# Side-chain substitutions in a minibinder against a Prochlorococcus thioesterase-family protein

The target was a Prochlorococcus protein, or possibly one domain of it, annotated with the 4-hydroxybenzoyl-CoA thioesterase family active site.

Target sequence: MGLVGLNAKPWKLSKKVLPQHTDHAGVMWHGSYLNWLEEARIKALAQTGLSYSDLSKEGFELPVIELKIKYISSLHHGDEVIMESSVLGKTGLRVPWETNFLKNGNIISAKAYVELVITRLDKKGTRLVRKYPSFLSAAIRKLQEGPSQ

Starting minibinder: RRRLRPAEIAAASGSPEELLRAAAEAAERGGGEFLFRDPDRPVRRVIASFSSDGELVIRLILPERVESELRAADQ

Predicted complex (target, then binder):
Amino acid sequence: MGLVGLNAKPWKLSKKVLPQHTDHAGVMWHGSYLNWLEEARIKALAQTGLSYSDLSKEGFELPVIELKIKYISSLHHGDEVIMESSVLGKTGLRVPWETNFLKNGNIISAKAYVELVITRLDKKGTRLVRKYPSFLSAAIRKLQEGPSQ
Amino acid sequence: RRRLRPAEIAAASGSPEELLRAAAEAAERGGGEFLFRDPDRPVRRVIASFSSDGELVIRLILPERVESELRAADQ
């Protein structure tokens, strides 16, 4: 399954940098980026009709197997940030995400690349899900298409 | 191995996201391969570092059998 390349609009999440996201100098620290990236993925997935919590209860996990963040300019307490995320075409069993962090409307402050896979954890260890259930395939397709307008 | 020191880190929460945050903190302290131990879960291996361009790079190393399946599916 490959990327359809038809995403006209990204999934969006609006955030504001608060003191809790920053160090003593008011600069957003790396952990806050990771938390926001997770929130963006969970919320986008929920908009496709798939509950992350229900997946987790069924024994599925969506581990991040690779993450890259390029920091272009720092984020500071009080900055408004729009995160724009797109799900690219799958390469094999990887589900790649790209996210731009847009500071104060239009300035790219950071770019992230995140690859997920689908696994199940049982008593014998982590097992790769090779054939997705139909509801998961449908959700991934919706993610690749982007939000409804 | 010799160029990457495993660091023993107290178990993070069970969530994958907490693992990533701990890995990012470790990358700031010098990077390398890290082992996360949790009594109720398999040991998880993570490589985390900053590239020469200042890019944060984190890789979760799945068990070898799973890694082989993933590589095969990439082709």
């Amino acid at each position: 399954m490959g990327l359809v390349g038809l995403n006209a609009k990204p999934w969006k999440l609006s955030k504001k940098v608060l003191p809790q996201h920053t160090d003593h100098a008011g600069v957003m620290w790396h952990g806050s980026y990771l938390n926001w990236l997770e929130e963006a993925r969970i919320k986008a997935l929920a908009q496709t009709g798939l509950s992350y919590s229900d997946l987790s209860k069924e024994g599925f996990e969506l581990p991040v197997i690779e993450l890259k963040i390029k920091y272009i300019s720092s984020l500071h307490h009080g900055d408004e940030v729009i995160m724009e995320s797109s799900v690219l075409g799958k390469t094999g069993l990887r589900v790649p995400w790209e996210t731009n962090f847009l500071k104060n409307g239009n300035i790219i402050s950071a770019k992230a690349y995140v690859e997920l896979v689908i696994t199940r954890l049982d008593k014998k260890g982590t097992r790769l899900v090779r054939k997705y259930p139909s509801f998961l395939s449908a959700a991934i397709r919706k993610l690749q298409e982007g939000p409804s307008q | 191995r010799r160029r990457l020191r495993p660091a023993e880190i107290a178990a993070a929460s069970g969530s994958p996201e907490e693992l990533l945050r701990a890995a990012a903190e470790a990358a700031e302290r010098g990077g390398g391969e890290f082992l996360f131990r949790d009594p109720d879960r398999p040991v998880r291996r993570v490589i985390a570092s900053f590239s020469s361009d200042g890019e944060l790079v984190i890789r979760l190393i799945l068990p070898e059998r799973v890694e082989s399946e993933l590589r095969a599916a990439d082709q």

All structures and effects on binding described here were computed, and none has been tested by experiment.

## The third strand and the flanking helices

The first trial applied E55R+D74H to the starting design, which served as the incumbent, or best design so far. Binder Glu55, in the third strand, lay against target Lys68, and binder Asp74, in the second helix, formed a salt bridge with target Arg94. The prediction classed the pair as affinity-neutral, and it was not retained. Arg55 contacted target Ile69 and Lys70, while His74 found no stable partner. The binder shifted, bringing its first helix against target Trp29, Gly31 and Leu34, which may have offset the lost salt bridge.

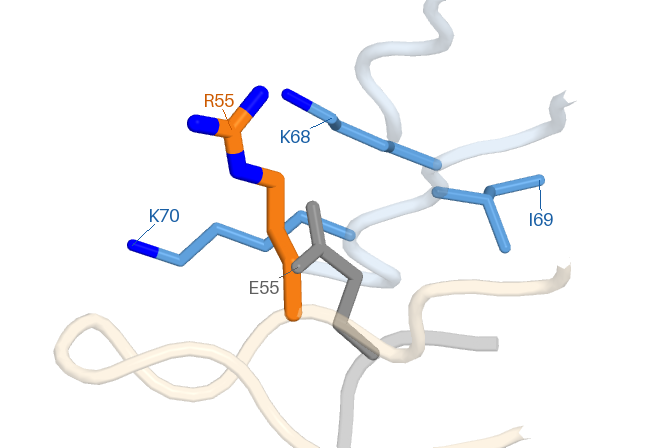
E55R is shown with target Lys68, Ile69 and Lys70, with the old side chain gray, the new one orange and target residues blue, as in all close-ups. In every panel, a dashed line is a polar contact in that particular model; some don't hold up in repeat predictions, and the text doesn't count them.

The second trial, D74Y, replaced only the aspartate paired with target Arg94. Predicted binding stayed about level with the incumbent, which remained in place. Tyr74 made no lasting contact, suggesting that the salt bridge contributed little, as is common for ion pairs exposed to water.

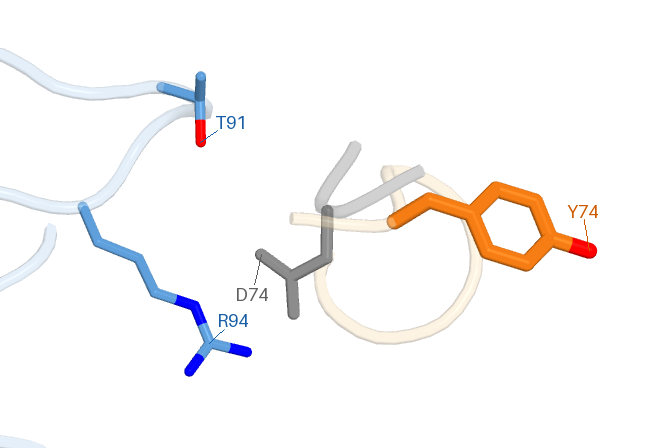
D74Y is shown with target Thr91 and Arg94.

The third trial, V66A, shortened a second-helix residue that rested on target Leu128. Modelled binding was essentially unaffected, and the substitution was set aside. Ala66 lay against target Thr126 and Arg127 instead, so the branched side chain of valine appeared dispensable.

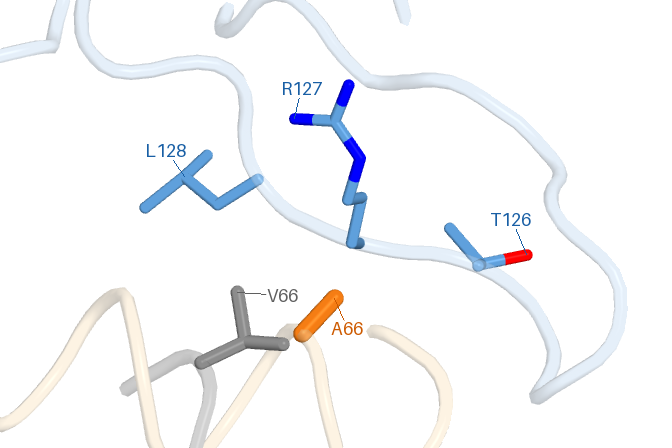
V66A is shown with target Thr126, Arg127 and Leu128.

The fourth trial was L56Q. Binder Leu56 formed a backbone hydrogen bond with target Ile69, part of the pairing between binder and target strands, and its side chain touched target Ile69 and Tyr71. According to the prediction, the variant bound worse than the incumbent, and it was discarded. Gln56 kept the backbone bond and hydrogen-bonded to target Tyr71, but lost the side-chain contact with Ile69. The new bond probably did not repay the cost of placing an amide in nonpolar surroundings.

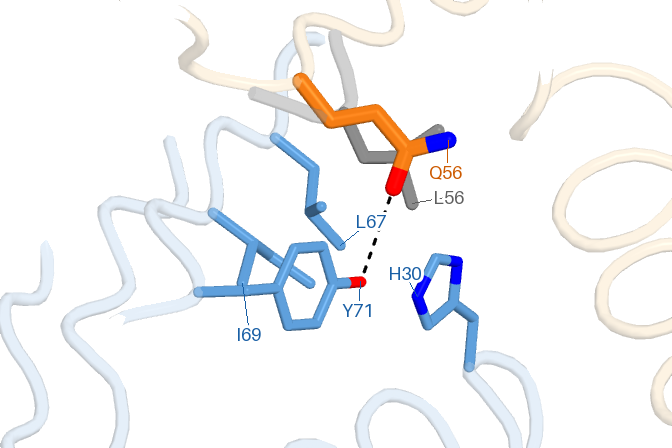
L56Q is shown with target His30, Leu67, Ile69 and Tyr71.

The fifth trial, E28Q, removed the charge from a first-helix glutamate that touched and hydrogen-bonded to target His30. It was flagged as probably making no difference to predicted affinity, and was not kept. Gln28 preserved both interactions, implying that a neutral amide served as well as a carboxylate.

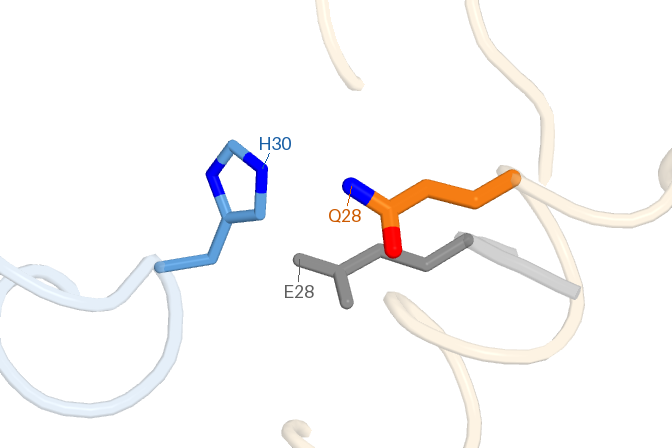
E28Q is shown with target His30.

The sixth trial, V66N, put a polar residue in place of the valine beside target Leu128. Its computed classification was affinity-neutral, leaving the incumbent unchanged. Asn66 contacted target Arg127 and Leu128 and hydrogen-bonded to the backbone of Thr126 and Leu128. Those bonds may merely have replaced bonds to water; together with V66A, the result suggested a tolerant position.

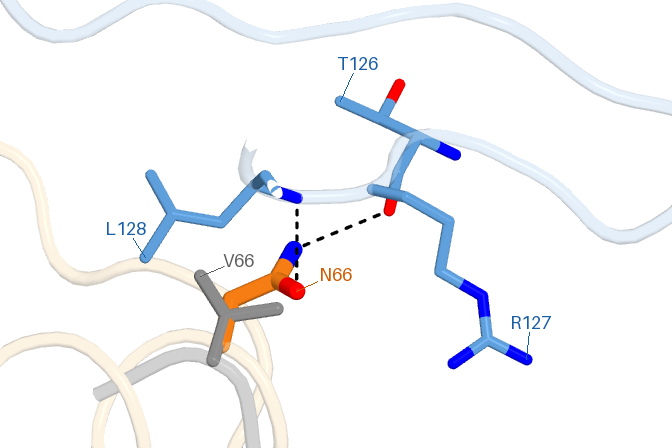
V66N is shown with target Thr126, Arg127 and Leu128.

## The first helix and the nonpolar contacts

The seventh trial, A26I, enlarged a first-helix residue that had no persistent contact with the target. Predicted binding went up, and the variant became the incumbent. Ile26 did not engage the target either. Elsewhere, binder Val66 gained contact with target Arg127, and binder Arg21 withdrew from target Leu34 and Asn35. These changes did not explain the gain, although an indirect effect through the binder's own packing was possible.

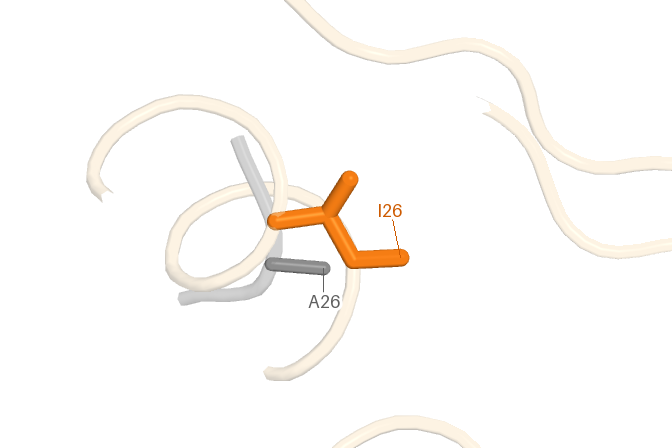
A26I is shown, with no target residue close enough to be drawn.

The eighth trial, L56W, introduced a large aromatic group where leucine touched target Ile69 and Tyr71. Modelled binding suffered greatly, and the variant was dropped. Trp56 retained the backbone hydrogen bond and the contact with target Tyr71, but its side chain no longer met Ile69, and binder Phe50 lost contact with target His30. Since both glutamine and tryptophan scored below leucine, the site seemed to prefer a nonpolar side chain of moderate size.

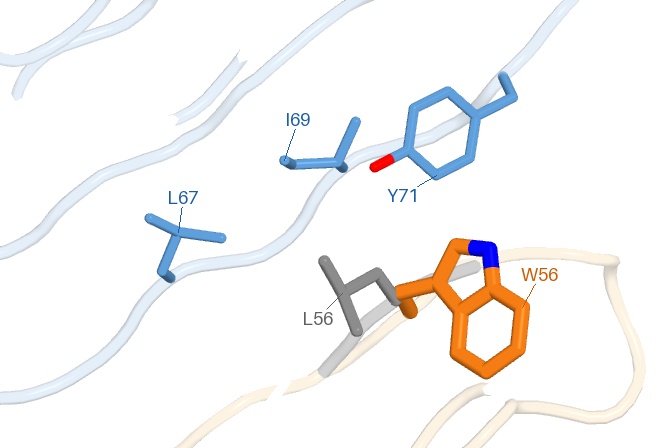
L56W is shown with target Leu67, Ile69 and Tyr71.

The ninth trial combined L20H+V66A. Binder Leu20 had rested on target Val64, and binder Val66 on target Arg127 and Leu128. The variant was predicted to bind worse than the incumbent and was not adopted. The pose shifted, His20 had no steady partner, and Ala66 lay against target Thr126 and Arg127. V66A alone had been neutral in the starting design, which cast suspicion on the lost leucine contact, but L20H itself had not been isolated.

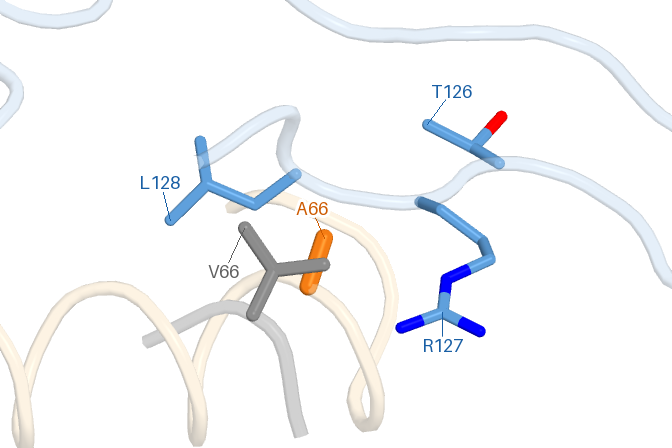
V66A is shown beside target Thr126, Arg127 and Leu128.

The tenth trial, L70E, placed a charge in the second helix, where leucine contacted target Val117 and Leu128. The prediction flagged a large loss of affinity, and Leu70 was kept. Glu70 formed a salt bridge with target Arg94 but gave up both nonpolar contacts. The ion pair was apparently poor compensation for uncovering this hydrophobic patch.

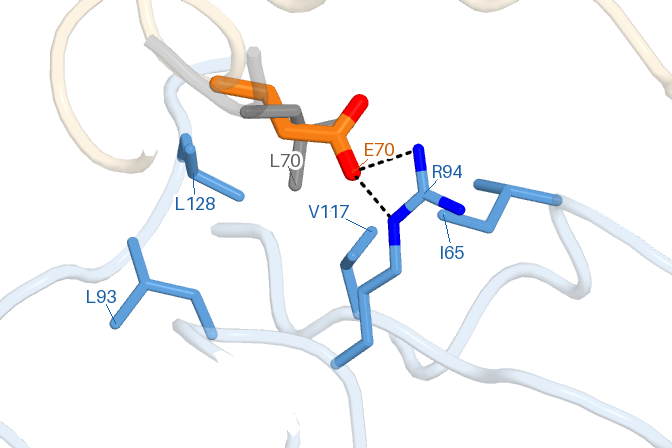
L70E is shown with target Ile65, Leu93, Arg94, Val117 and Leu128.

The eleventh trial, P16L, replaced a proline at the start of the first helix that had no stable target contact. The model classed it as affinity-reducing, and it was not carried forward. Leu16 reached target Val64, and binder Arg59 gained a salt bridge with target Glu66. These added contacts did not account for the decline.

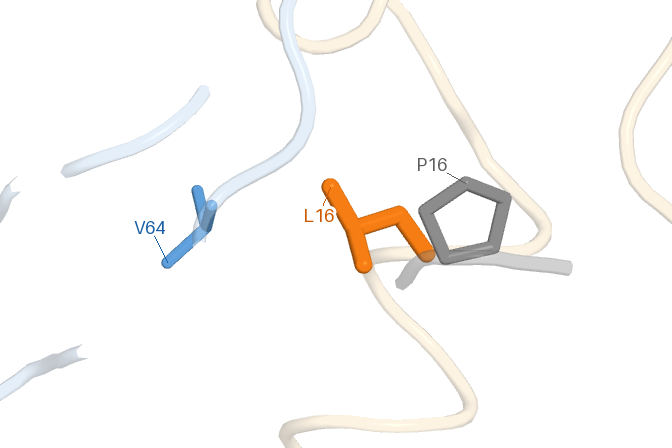
P16L is shown with target Val64.

The twelfth trial was L60R. Binder Leu60, in the third strand, touched target Val64 and Ile65 and formed a backbone hydrogen bond with the latter. Predicted binding went down, so the incumbent stood. Arg60 maintained its interactions with target Ile65 but lost Val64. A long, charged side chain was probably less suited than leucine to these aliphatic neighbours.

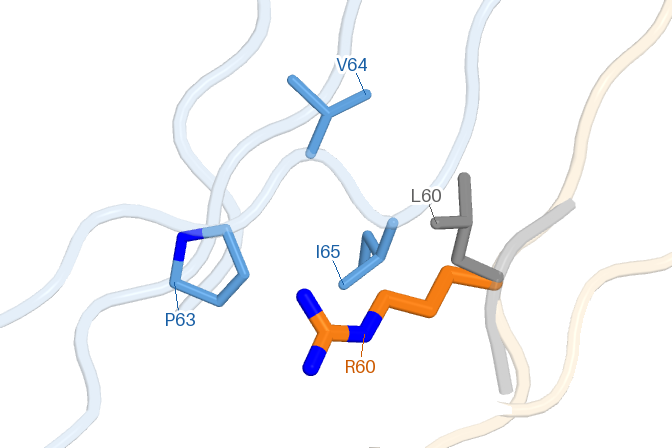
L60R is shown with target Pro63, Val64 and Ile65.

The thirteenth trial combined L20H+F50R. Binder Leu20 contacted target Val64, while binder Phe50, in the second strand, lay against target His30 and Tyr71. Computed binding improved, and both substitutions joined A26I in the new incumbent. The pose shifted: Arg50 made no steady contact, and His20 took over target His30 and Tyr71, hydrogen-bonding to the tyrosine. Binder Pro16 met target Leu34, and binder Glu17 moved to target Trp29 and Gly31, away from the like charge of target Glu38. Binder Leu56 lost its side-chain contact with target Ile69, so that contact was not indispensable.

Removing the phenylalanine may have opened a site for the histidine, which had found no partner in the ninth trial. Neither substitution was tried alone, however, so the gain could be assigned only to the pair.

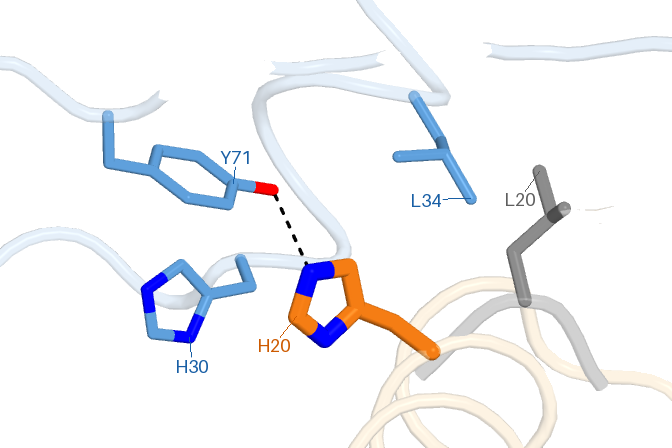
L20H is shown with target His30, Leu34 and Tyr71, with the old binder laid onto the new pose.

## The regions around target Glu66, Leu128 and Leu34

The fourteenth trial was R59A+E69F. Binder Arg59 lay against target Glu66. Binder Glu69 formed a salt bridge with target Arg127, touched target Leu128 and hydrogen-bonded to its backbone. According to the prediction, the variant bound far worse than the incumbent, and it was abandoned. The complex could not be modelled with confidence, so no new contacts could be described. Removing charged residues that complemented the target was a plausible cause, but their separate contributions were unknown.

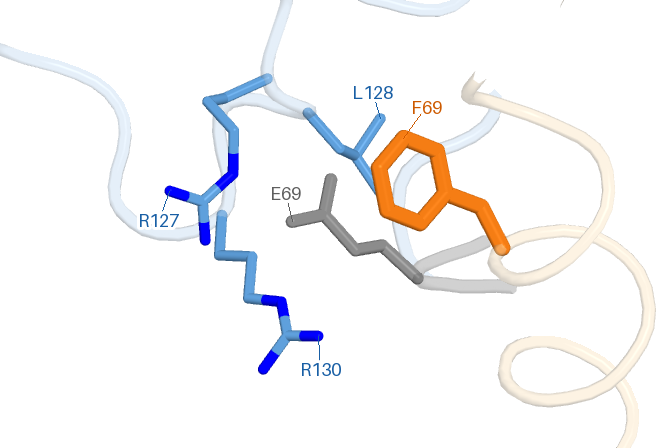
E69F is shown with target Arg127, Leu128 and Arg130, with the variant laid onto the earlier design's pose.

The fifteenth trial paired R59F+L70E, replacing the arginine beside target Glu66 and the leucine that now touched target Arg94, Val117 and Leu128. It was flagged for a large predicted loss of affinity and was not retained. Phe59 still contacted target Glu66, but Glu70 kept only target Leu128, with which binder Glu69 lost its interactions. The result agreed with that of L70E alone and left the effect of R59F unresolved.

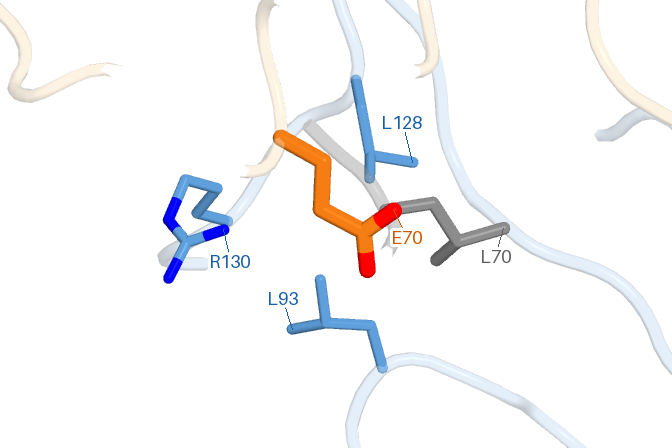
L70E is shown with target Leu93, Leu128 and Arg130, with the old binder laid onto the new pose.

The sixteenth trial revisited P16L, the proline now resting on target Gly31 and Leu34. The computed classification was affinity-neutral, and the proline stayed. Leu16 contacted target Leu34 and Asn35, apparently an even exchange. The contrast with the eleventh trial suggested that the effect of this substitution depended on where the first helix sat.

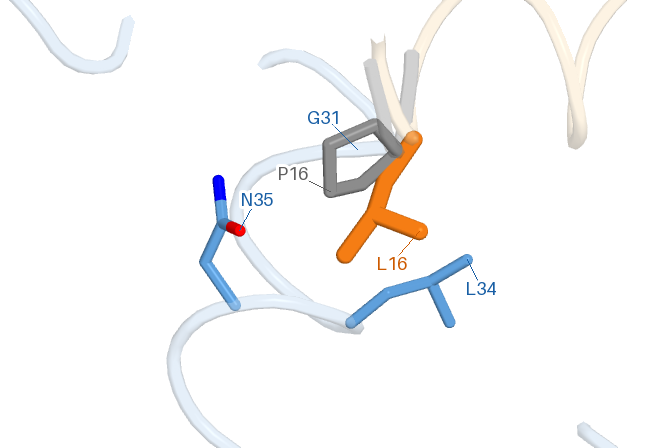
P16L is shown with target Gly31, Leu34 and Asn35.

## The interface as a whole

The best design carried L20H+A26I+F50R. It was predicted to bind far better than the starting design, and its interface was modelled with confidence.

Final minibinder: RRRLRPAEIAAASGSPEELHRAAAEIAERGGGEFLFRDPDRPVRRVIASRSSDGELVIRLILPERVESELRAADQ

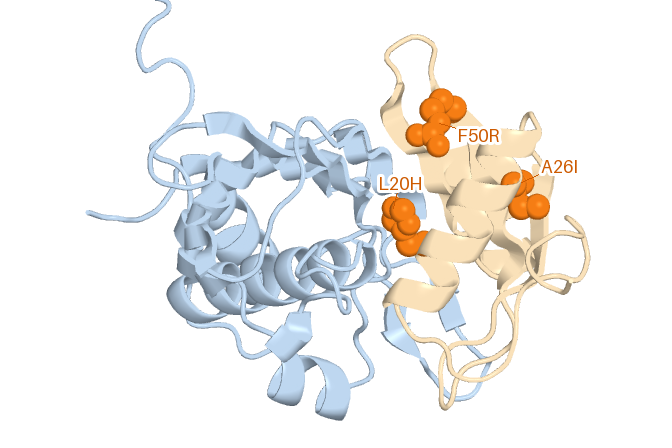
The final complex is shown with the target pale blue, the binder pale orange and the side chains that differ from the start as orange spheres.

The predictions favored a binder strand whose residues 56, 58 and 60 paired through the backbone with target Ile69, Leu67 and Ile65. Along it, leucine was preferred to glutamine or tryptophan at binder position 56, and to arginine at position 60. In the second helix, they favored nonpolar Leu70 against target Val117 and Leu128. They also supported keeping binder Arg59 and Glu69, beside target Glu66 and Arg127, although the evidence came only from combined substitutions.

On the first helix, the favored arrangement placed binder His20 against target His30 and Tyr71, accompanied by Arg50 in the second strand and by Ile26, neither of which steadily touched the target. Binder positions 28, 66 and 74 tolerated the alternatives tried, while leucine offered no advantage at position 16. The predictions argued most strongly against excess bulk at position 56, glutamate at position 70 and the joint removal of Arg59 and Glu69. Where a substitution exchanged nonpolar contact for a hydrogen bond or salt bridge, at binder positions 56 and 70, they favored the original leucine.